Designing a nanobody against a DprA winged helix domain

Our target is a DprA winged helix domain-containing protein from Desulfovibrionaceae, and the sequence may represent just one domain of it.

Target sequence: MTSDMYDADESVAAIKPDGSLTQTAKDILRICEPPATEEDIARGLVRHFSQVQPMVRDMLHLGLLEDVHGRLGLTVLAREKLSA

Starting nanobody, 125 residues: QVQLVESGGGSVQAGGSLRLSCVASGDTLSIFALGWFRQAPGKEREGVAALLTGSGTTYYADSVKGRFTVSLDNAKNTVYLQMNSLKPEDTALYYCAAKRKGEGLGLFDPDRLYWGQGTQVTVSA

Here is the predicted structure of the unmutated complex.
């Protein structure tokens, strides 16, 4: 219901309107176990690097990803959201 | 704390346009989403539009899609709502809202948002 009331491009959005993870965000998180680079994410999603960067920026701002010695790793919040 | 101040409301005839502004101040680095809600007399407050501050990705209610555009000027900490093709049913008190890290991820949950005071938009037939 909530997602039907609001329009968003889920292929580039990290979260749905209700705050649940989009499939792309889940895929990114899975690639980042163990911690991974943006290049690793682009390769795993079969997307251009420039398409990955904005989404990673959101996921950092949302508190889903964090810096782990120059790589991107999951936060506690991200692990909780994947288990839900 | 986060403070939000809306402006740009007014009266316009149907088919007209208005641009609302909302300036955010305080702990703005904690904000991951900014958005707009509205409340018409006798109705519940409803989400209109929102954007994620990292990428600029936008979300729109079906009722405003194609007519309203939300945008962000990061340098000014200002979110805008450009409202075109206005209809009498768009008449409402419009609120700016901010979503901070650590308060959940839902964009349109009013209990976990920081609110402005509202700005009135009135659309005459």
């Amino acid at each position: 219901m909530t997602s039907d009331m609001y329009d968003a491009d889920e292929s580039v959005a990290a979260i749905k309107p209700d705050g649940s993870l989009t499939q792309t965000a889940k895929d990114i998180l899975r690639i980042c176990e163990p911690p991974a680079t943006e290049e690793d994410i682009a390769r795993g999603l079969v997307r251009h690097f420039s398409q990955v960067q904005p989404m990673v920026r959101d996921m950092l701002h949302l508190g889903l990803l964090e810096d782990v010695h120059g790589r991107l790793g999951l936060t506690v919040l991200a692990r909780e959201k994947l288990s839900a | 704390q986060v403070q939000l101040v809306e402006s740009g409301g007014g009266s316009v005839q149907a088919g007209g346009s208005l641009r609302l502004s909302c300036v955010a101040s305080g702990d703005t680095l904690s904000i991951f989403a900014l958005g707009w809600f509205r409340q018409a007399p006798g109705k519940e407050r409803e989400g209109v539009a929102a954007l994620l501050t990292g990428s600029g990705t936008t979300y729109y209610a079906d009722s405003v899609k194609g007519r309203f555009t939300v945008s962000l000027d990061n340098a000014k900490n200002t979110v805008y709502l450009q409202m075109n093709s206005l209809k009498p049913e768009d008449t409402a008190l419009y609120y700016c809202a901010a979503k901070r890290k650590g308060e959940g991820l839902g964009l349109f949950d009013p209990d976990r948002l920081y609110w402005g005071q509202g700005t009135q938009v009135t659309v005459s037939a």

The site combines loops near the target's N-terminus, between Met5 and Gly19, with a helical stretch from Pro54 to Leu62 and, further along, Leu77 and Lys81. Numbering runs sequentially along each chain, not by an antibody scheme. Every structure and binding outcome here is computed, not measured. Each round alters the nanobody's best design so far, which we call the parent.

We begin with Tyr59Ile in CDR2. The tyrosine rests against target Ala8 and Pro17 and hydrogen-bonds to the backbone of Ile15. Is this swap favourable or unfavourable?

Result: Strongly unfavourable for predicted binding, so the parent stays. No reliable pose emerges. Isoleucine has neither the ring nor the hydroxyl, and either could matter.

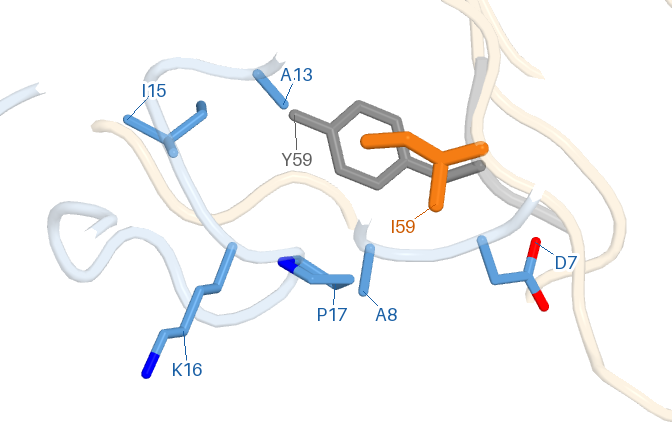
Tyr59Ile near target Ala8, Ile15 and Pro17, with the old side chain gray, the new one orange and target residues blue. These views use one predicted model apiece and draw its polar contacts as dashes; the discussion ignores those that don't recur across predictions.

Next comes Gly54Phe in CDR2, where the glycine backbone hydrogen-bonds to target Arg57 and Asp58. Should we consider this a downgrade?

Result: Yes, a predicted downgrade, and we drop it. The ring lies against target Arg57 and His61, but those hydrogen bonds disappear, along with contacts from nanobody Phe32, Leu52 and Ser55. Its bulk probably pushes the loop off the helix.

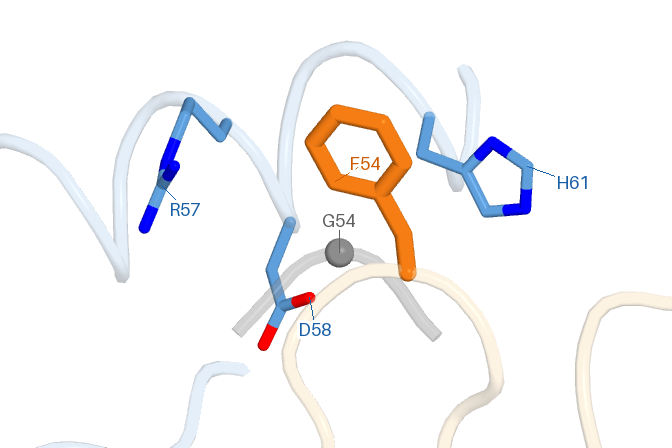
Gly54Phe beside target Arg57, Asp58 and His61.

Now take Tyr59Arg, again replacing the ring that meets target Ala8 and Pro17. Is it an improvement or a regression?

Result: A large predicted regression, with no trustworthy pose, so tyrosine stays. Arginine can donate hydrogen bonds, but its flexible, charged chain probably substitutes poorly for an aromatic ring.

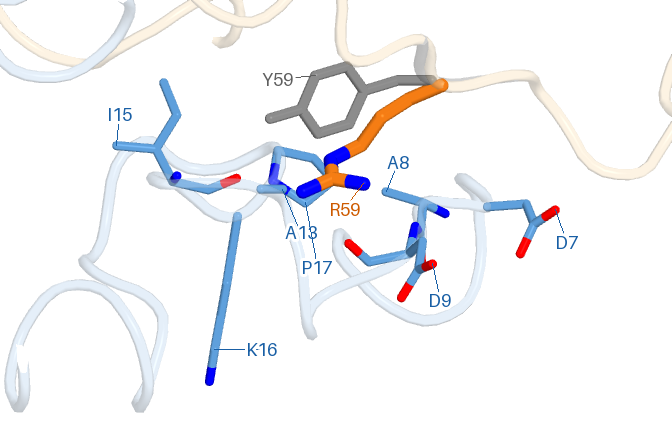
Tyr59Arg overlaid on the parent's pose, near target Ala8, Ile15 and Pro17.

This round combines Gly54Ala with Gly106Lys and Phe108Ile in CDR3. Gly54 bonds to the target helix, Gly106 grazes target Pro17 through Gly19, and Phe108 contacts target Tyr6 and Pro17. Is the set favourable or unfavourable?

Result: Favourable in the prediction, and all three carry forward. Ala54 keeps the bond to target Arg57 and nestles against Arg57, Asp58 and His61. Lys106 meets target Asp18, and Ile108 reaches target Met1, Met5 and Tyr6. A methyl may fit where a ring crowds the helix, but no single swap can take the credit.

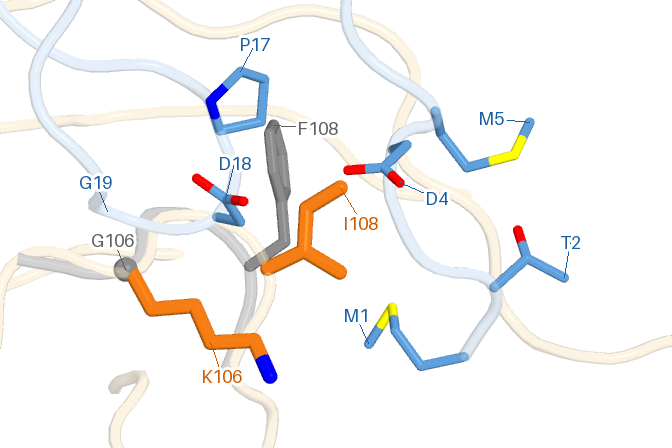
Phe108Ile and Gly106Lys near target Met1, Met5, Pro17 and Asp18.

Consider Phe32Val in CDR1, where the parent's phenylalanine touches target Leu62. Is this one a downgrade?

Result: No, a predicted upgrade, and it becomes the parent. Valine contacts both His61 and Leu62 on the target, while nanobody Leu105 regains target Leu77 and Ile108 picks up target Pro17. A compact hydrophobic group may let the surfaces settle together.

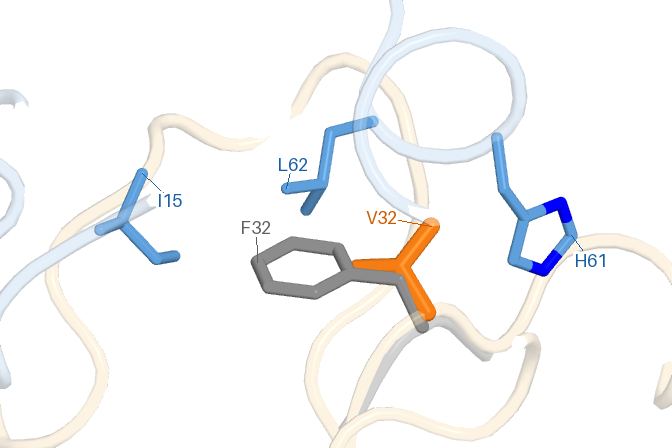
Phe32Val near target Ile15, His61 and Leu62.

Back in CDR2 we have Ser55Thr. Serine touches target Pro54 and hydrogen-bonds to Asp58 through both backbone and side chain. Do we expect an improvement or a regression?

Result: A predicted regression, so serine stays. Threonine keeps those bonds and adds packing on target Arg57 and Asp58, while nanobody Ala54 loses Arg57. The extra methyl may crowd the turn, though the contacts give no clear explanation.

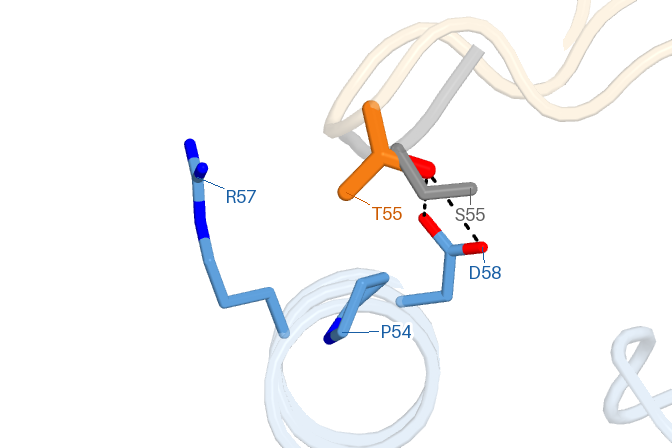
Ser55Thr beside target Pro54, Arg57 and Asp58.

Turn to Leu105Glu in CDR3. The leucine sits among target Ile15, Gly19, Leu62, Leu77 and Lys81. Is glutamate favourable or unfavourable here?

Result: Strongly unfavourable by prediction, and it is discarded without a dependable pose. Despite the nearby lysine, burying a carboxylate among mostly nonpolar groups is probably costly.

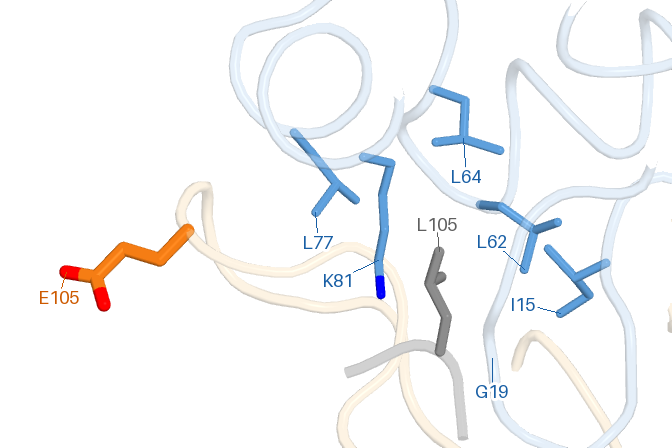
Leu105Glu overlaid on the parent's pose, among target Ile15, Leu62, Leu77 and Lys81.

Ser55Tyr replaces the small hydroxyl side chain that bonds to target Asp58. Should we count it as a downgrade?

Result: Yes, a large predicted downgrade, and the parent stands. Tyrosine retains the contact with target Pro54 and the backbone bond to Asp58, but loses the side-chain bond. Its hydroxyl presumably sits too far out.

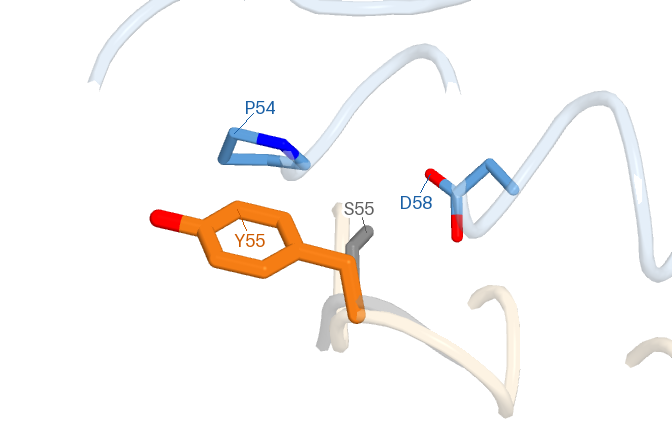
Ser55Tyr beside target Pro54 and Asp58.

With Lys106Ser, we replace a lysine lying against target Asp18. Is that an improvement or a regression?

Result: A predicted improvement, and serine carries forward. It only brushes target Pro17, Asp18 and Gly19, and nanobody Leu105 loses target Ile15. The contacts do not explain the gain, but a positive charge beside that aspartate appears dispensable.

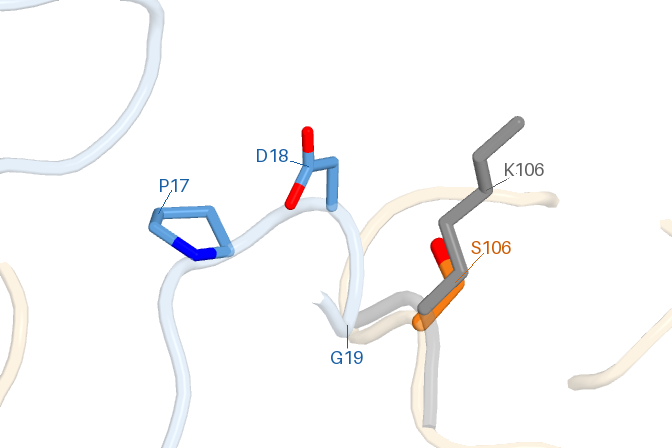
Lys106Ser near target Pro17, Asp18 and Gly19.

Now combine Leu52Met in CDR2 with Lys101Tyr and Ser106Lys in CDR3. Leu52 contacts target Asp58, Lys101 contacts target His61, and Ser106 skims the loop around target Asp18. Is this favourable or unfavourable?

Result: Strongly unfavourable in the model, with no credible pose, so none is kept. Lysine at 106 allowed a pose earlier, which casts suspicion on the other two swaps without separating them.

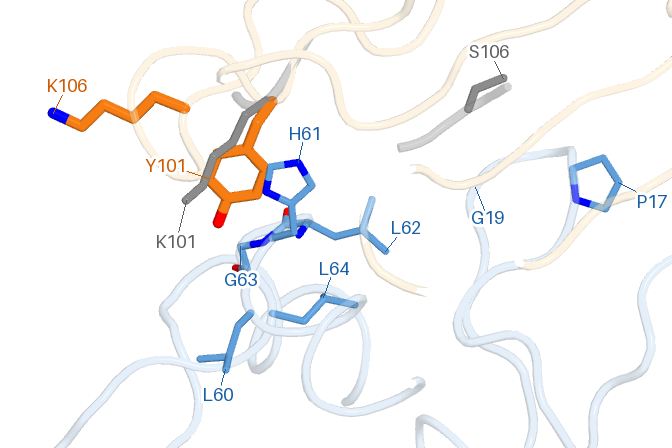
Lys101Tyr and Ser106Lys overlaid on the parent's pose, near target Pro17, Gly19, His61 and Leu62.

Next are Tyr59Phe, Leu105Thr and Ser106Asp. Tyr59 now contacts target Tyr6, Asp7, Ala8 and Pro17 and bonds to Ile15. Leu105 meets target Gly19, Leu62, Leu77 and Lys81, with Ser106 near target Asp18. Is the variant a downgrade?

Result: Yes, a steep predicted downgrade, and we keep the parent. Phe59 holds target Ala8 and Pro17 but cannot bond to Ile15. Thr105 hydrogen-bonds to target Gly19 and Lys81 but loses Leu77, and Asp106 puts a like charge against target Asp18. Any of these could contribute.

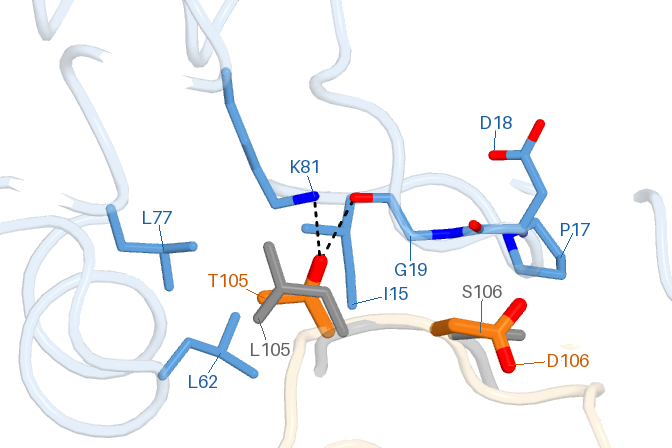
Leu105Thr and Ser106Asp near target Asp18, Gly19, Leu62, Leu77 and Lys81.

Take Leu52Ile, Leu105Thr and Ser106Tyr, at positions facing target Asp58, the Leu62 and Leu77 patch, and the Asp18 loop, respectively. Is this an improvement or a regression?

Result: A large predicted regression, also set aside, with no convincing pose. Thr105 is shared with the preceding round, so lost hydrophobic packing is a plausible but unisolated cause.

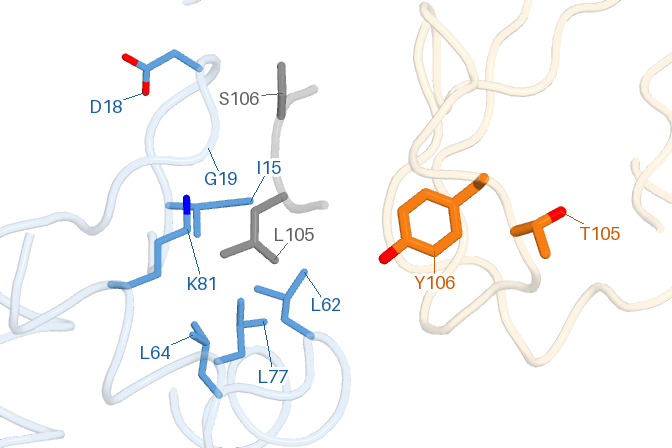
Leu105Thr and Ser106Tyr overlaid on the parent's pose, near target Asp18, Leu62, Leu77 and Lys81.

Ser55Lys puts a positive charge where serine bonds to target Asp58. Is that favourable or unfavourable?

Result: Strongly unfavourable for predicted binding, with no reliable pose, so serine remains. Together with threonine and tyrosine, this suggests that a close fit matters more here than opposite charges.

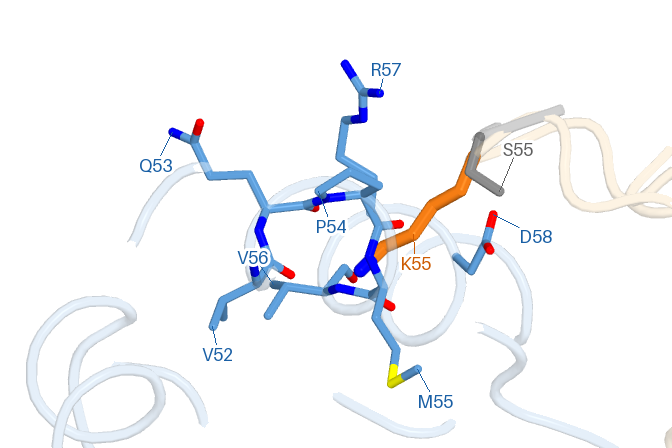
Ser55Lys overlaid on the parent's pose, near target Pro54, Arg57 and Asp58.

Consider Leu29Phe in CDR1 with Leu107Ile and Ile108Leu in CDR3. Leu29 hardly reaches target His61. Leu107 contacts target Ile15 and Pro17, sharing a backbone bond with the latter, and Ile108 touches target Met5, Tyr6, Pro17 and Asp18. Is this a downgrade?

Result: No, essentially a lateral move in the prediction, and the parent stays. Phe29 remains peripheral, Ile107 keeps the backbone bond but loses target Ile15, and Leu108 retains target Met5 and Pro17. These similarly hydrophobic replacements seem tolerated together.

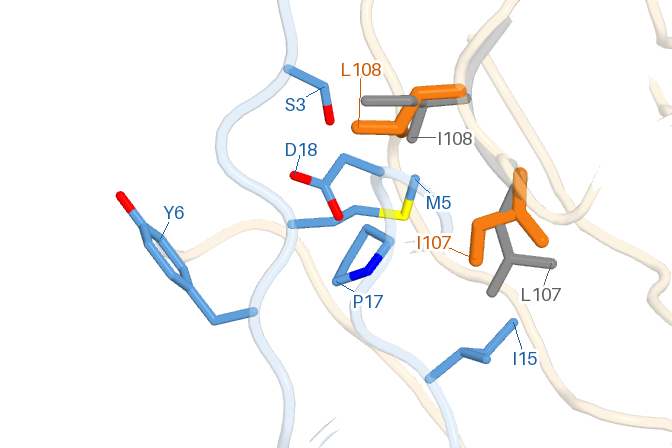
Ile108Leu and Leu107Ile near target Met5, Tyr6, Ile15 and Pro17.

Now come Leu52Tyr, Lys101Gly and Ile108Tyr. The old residues contact target Asp58, His61 and the N-terminal loops, respectively. Do we get an improvement or a regression?

Result: A large predicted regression, without a trustworthy pose, so nothing carries forward. Two added rings may crowd the interface while glycine removes a contact, but we cannot apportion the blame.

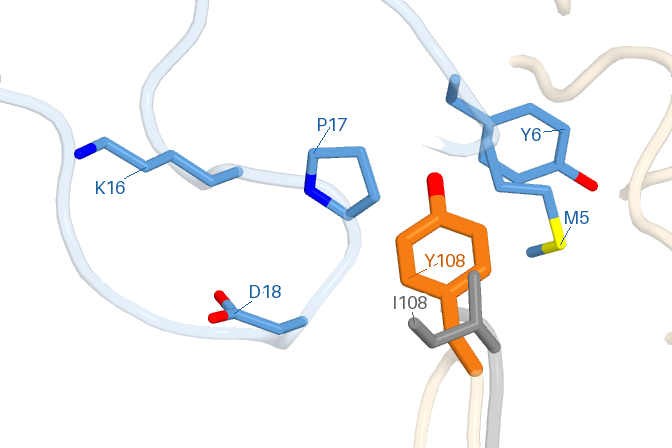
Ile108Tyr overlaid on the parent's pose, near target Met5, Tyr6 and Pro17.

Take Leu29Gly, Tyr59Asn and Leu105Gly. Leu29 grazes target His61, Tyr59 spans target Tyr6 to Ala8, Ile15 and Pro17, and Leu105 covers target Leu62 and Leu77. Is the set favourable or unfavourable?

Result: Strongly unfavourable by prediction, with no dependable pose, and the parent stands. Shrinking residues 59 and 105 probably removes important packing, consistent with their earlier single swaps.

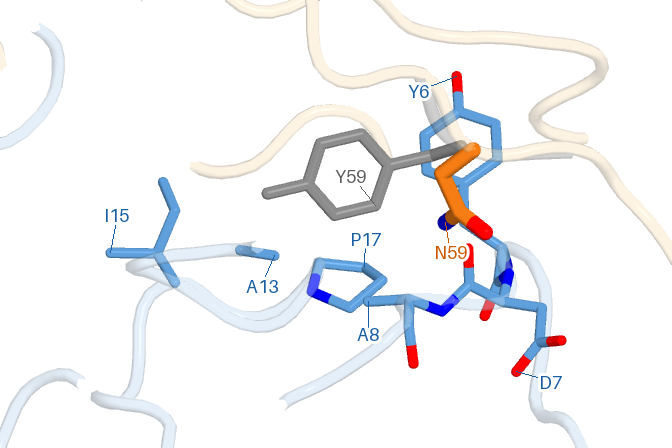
Tyr59Asn overlaid on the parent's pose, near target Tyr6, Ala8, Ile15 and Pro17.

The best design overall therefore carries Phe32Val, Gly54Ala, Gly106Ser and Phe108Ile. It is predicted to be far better than the start, with a confidently modelled interface.

Final nanobody: QVQLVESGGGSVQAGGSLRLSCVASGDTLSIVALGWFRQAPGKEREGVAALLTASGTTYYADSVKGRFTVSLDNAKNTVYLQMNSLKPEDTALYYCAAKRKGEGLSLIDPDRLYWGQGTQVTVSA

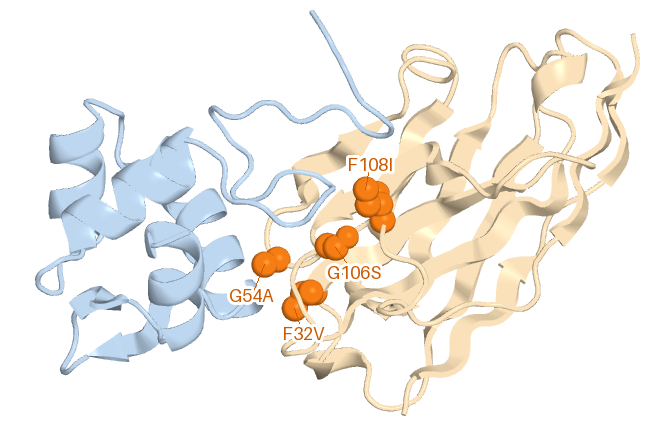
The final complex, with the target pale blue, the nanobody pale orange and side chains that differ from the start as orange spheres.

So what does this target want? The predictions favour three nanobody anchors: Tyr59, with its ring on target Pro17 and a hydrogen bond to Ile15; hydrophobic Leu105 against target Leu62 and Leu77; and small, polar Ser55 bonded to target Asp58. Around them they favour compact residues, with valine over phenylalanine at 32, serine over lysine at 106, and alanine at 54, though that was tested only in combination.

Aliphatic residues at 107 and 108 suit the target's loops in the models. Nanobody Tyr60 and Lys65 hold target Asp7 through a backbone bond and a salt bridge, but were never varied, and Leu52 and Lys101 were changed only in groups that fared much worse. The predictions argue against a bulky ring at 54, anything larger than serine at 55, losing the tyrosine at 59, and burying a negative charge at 105.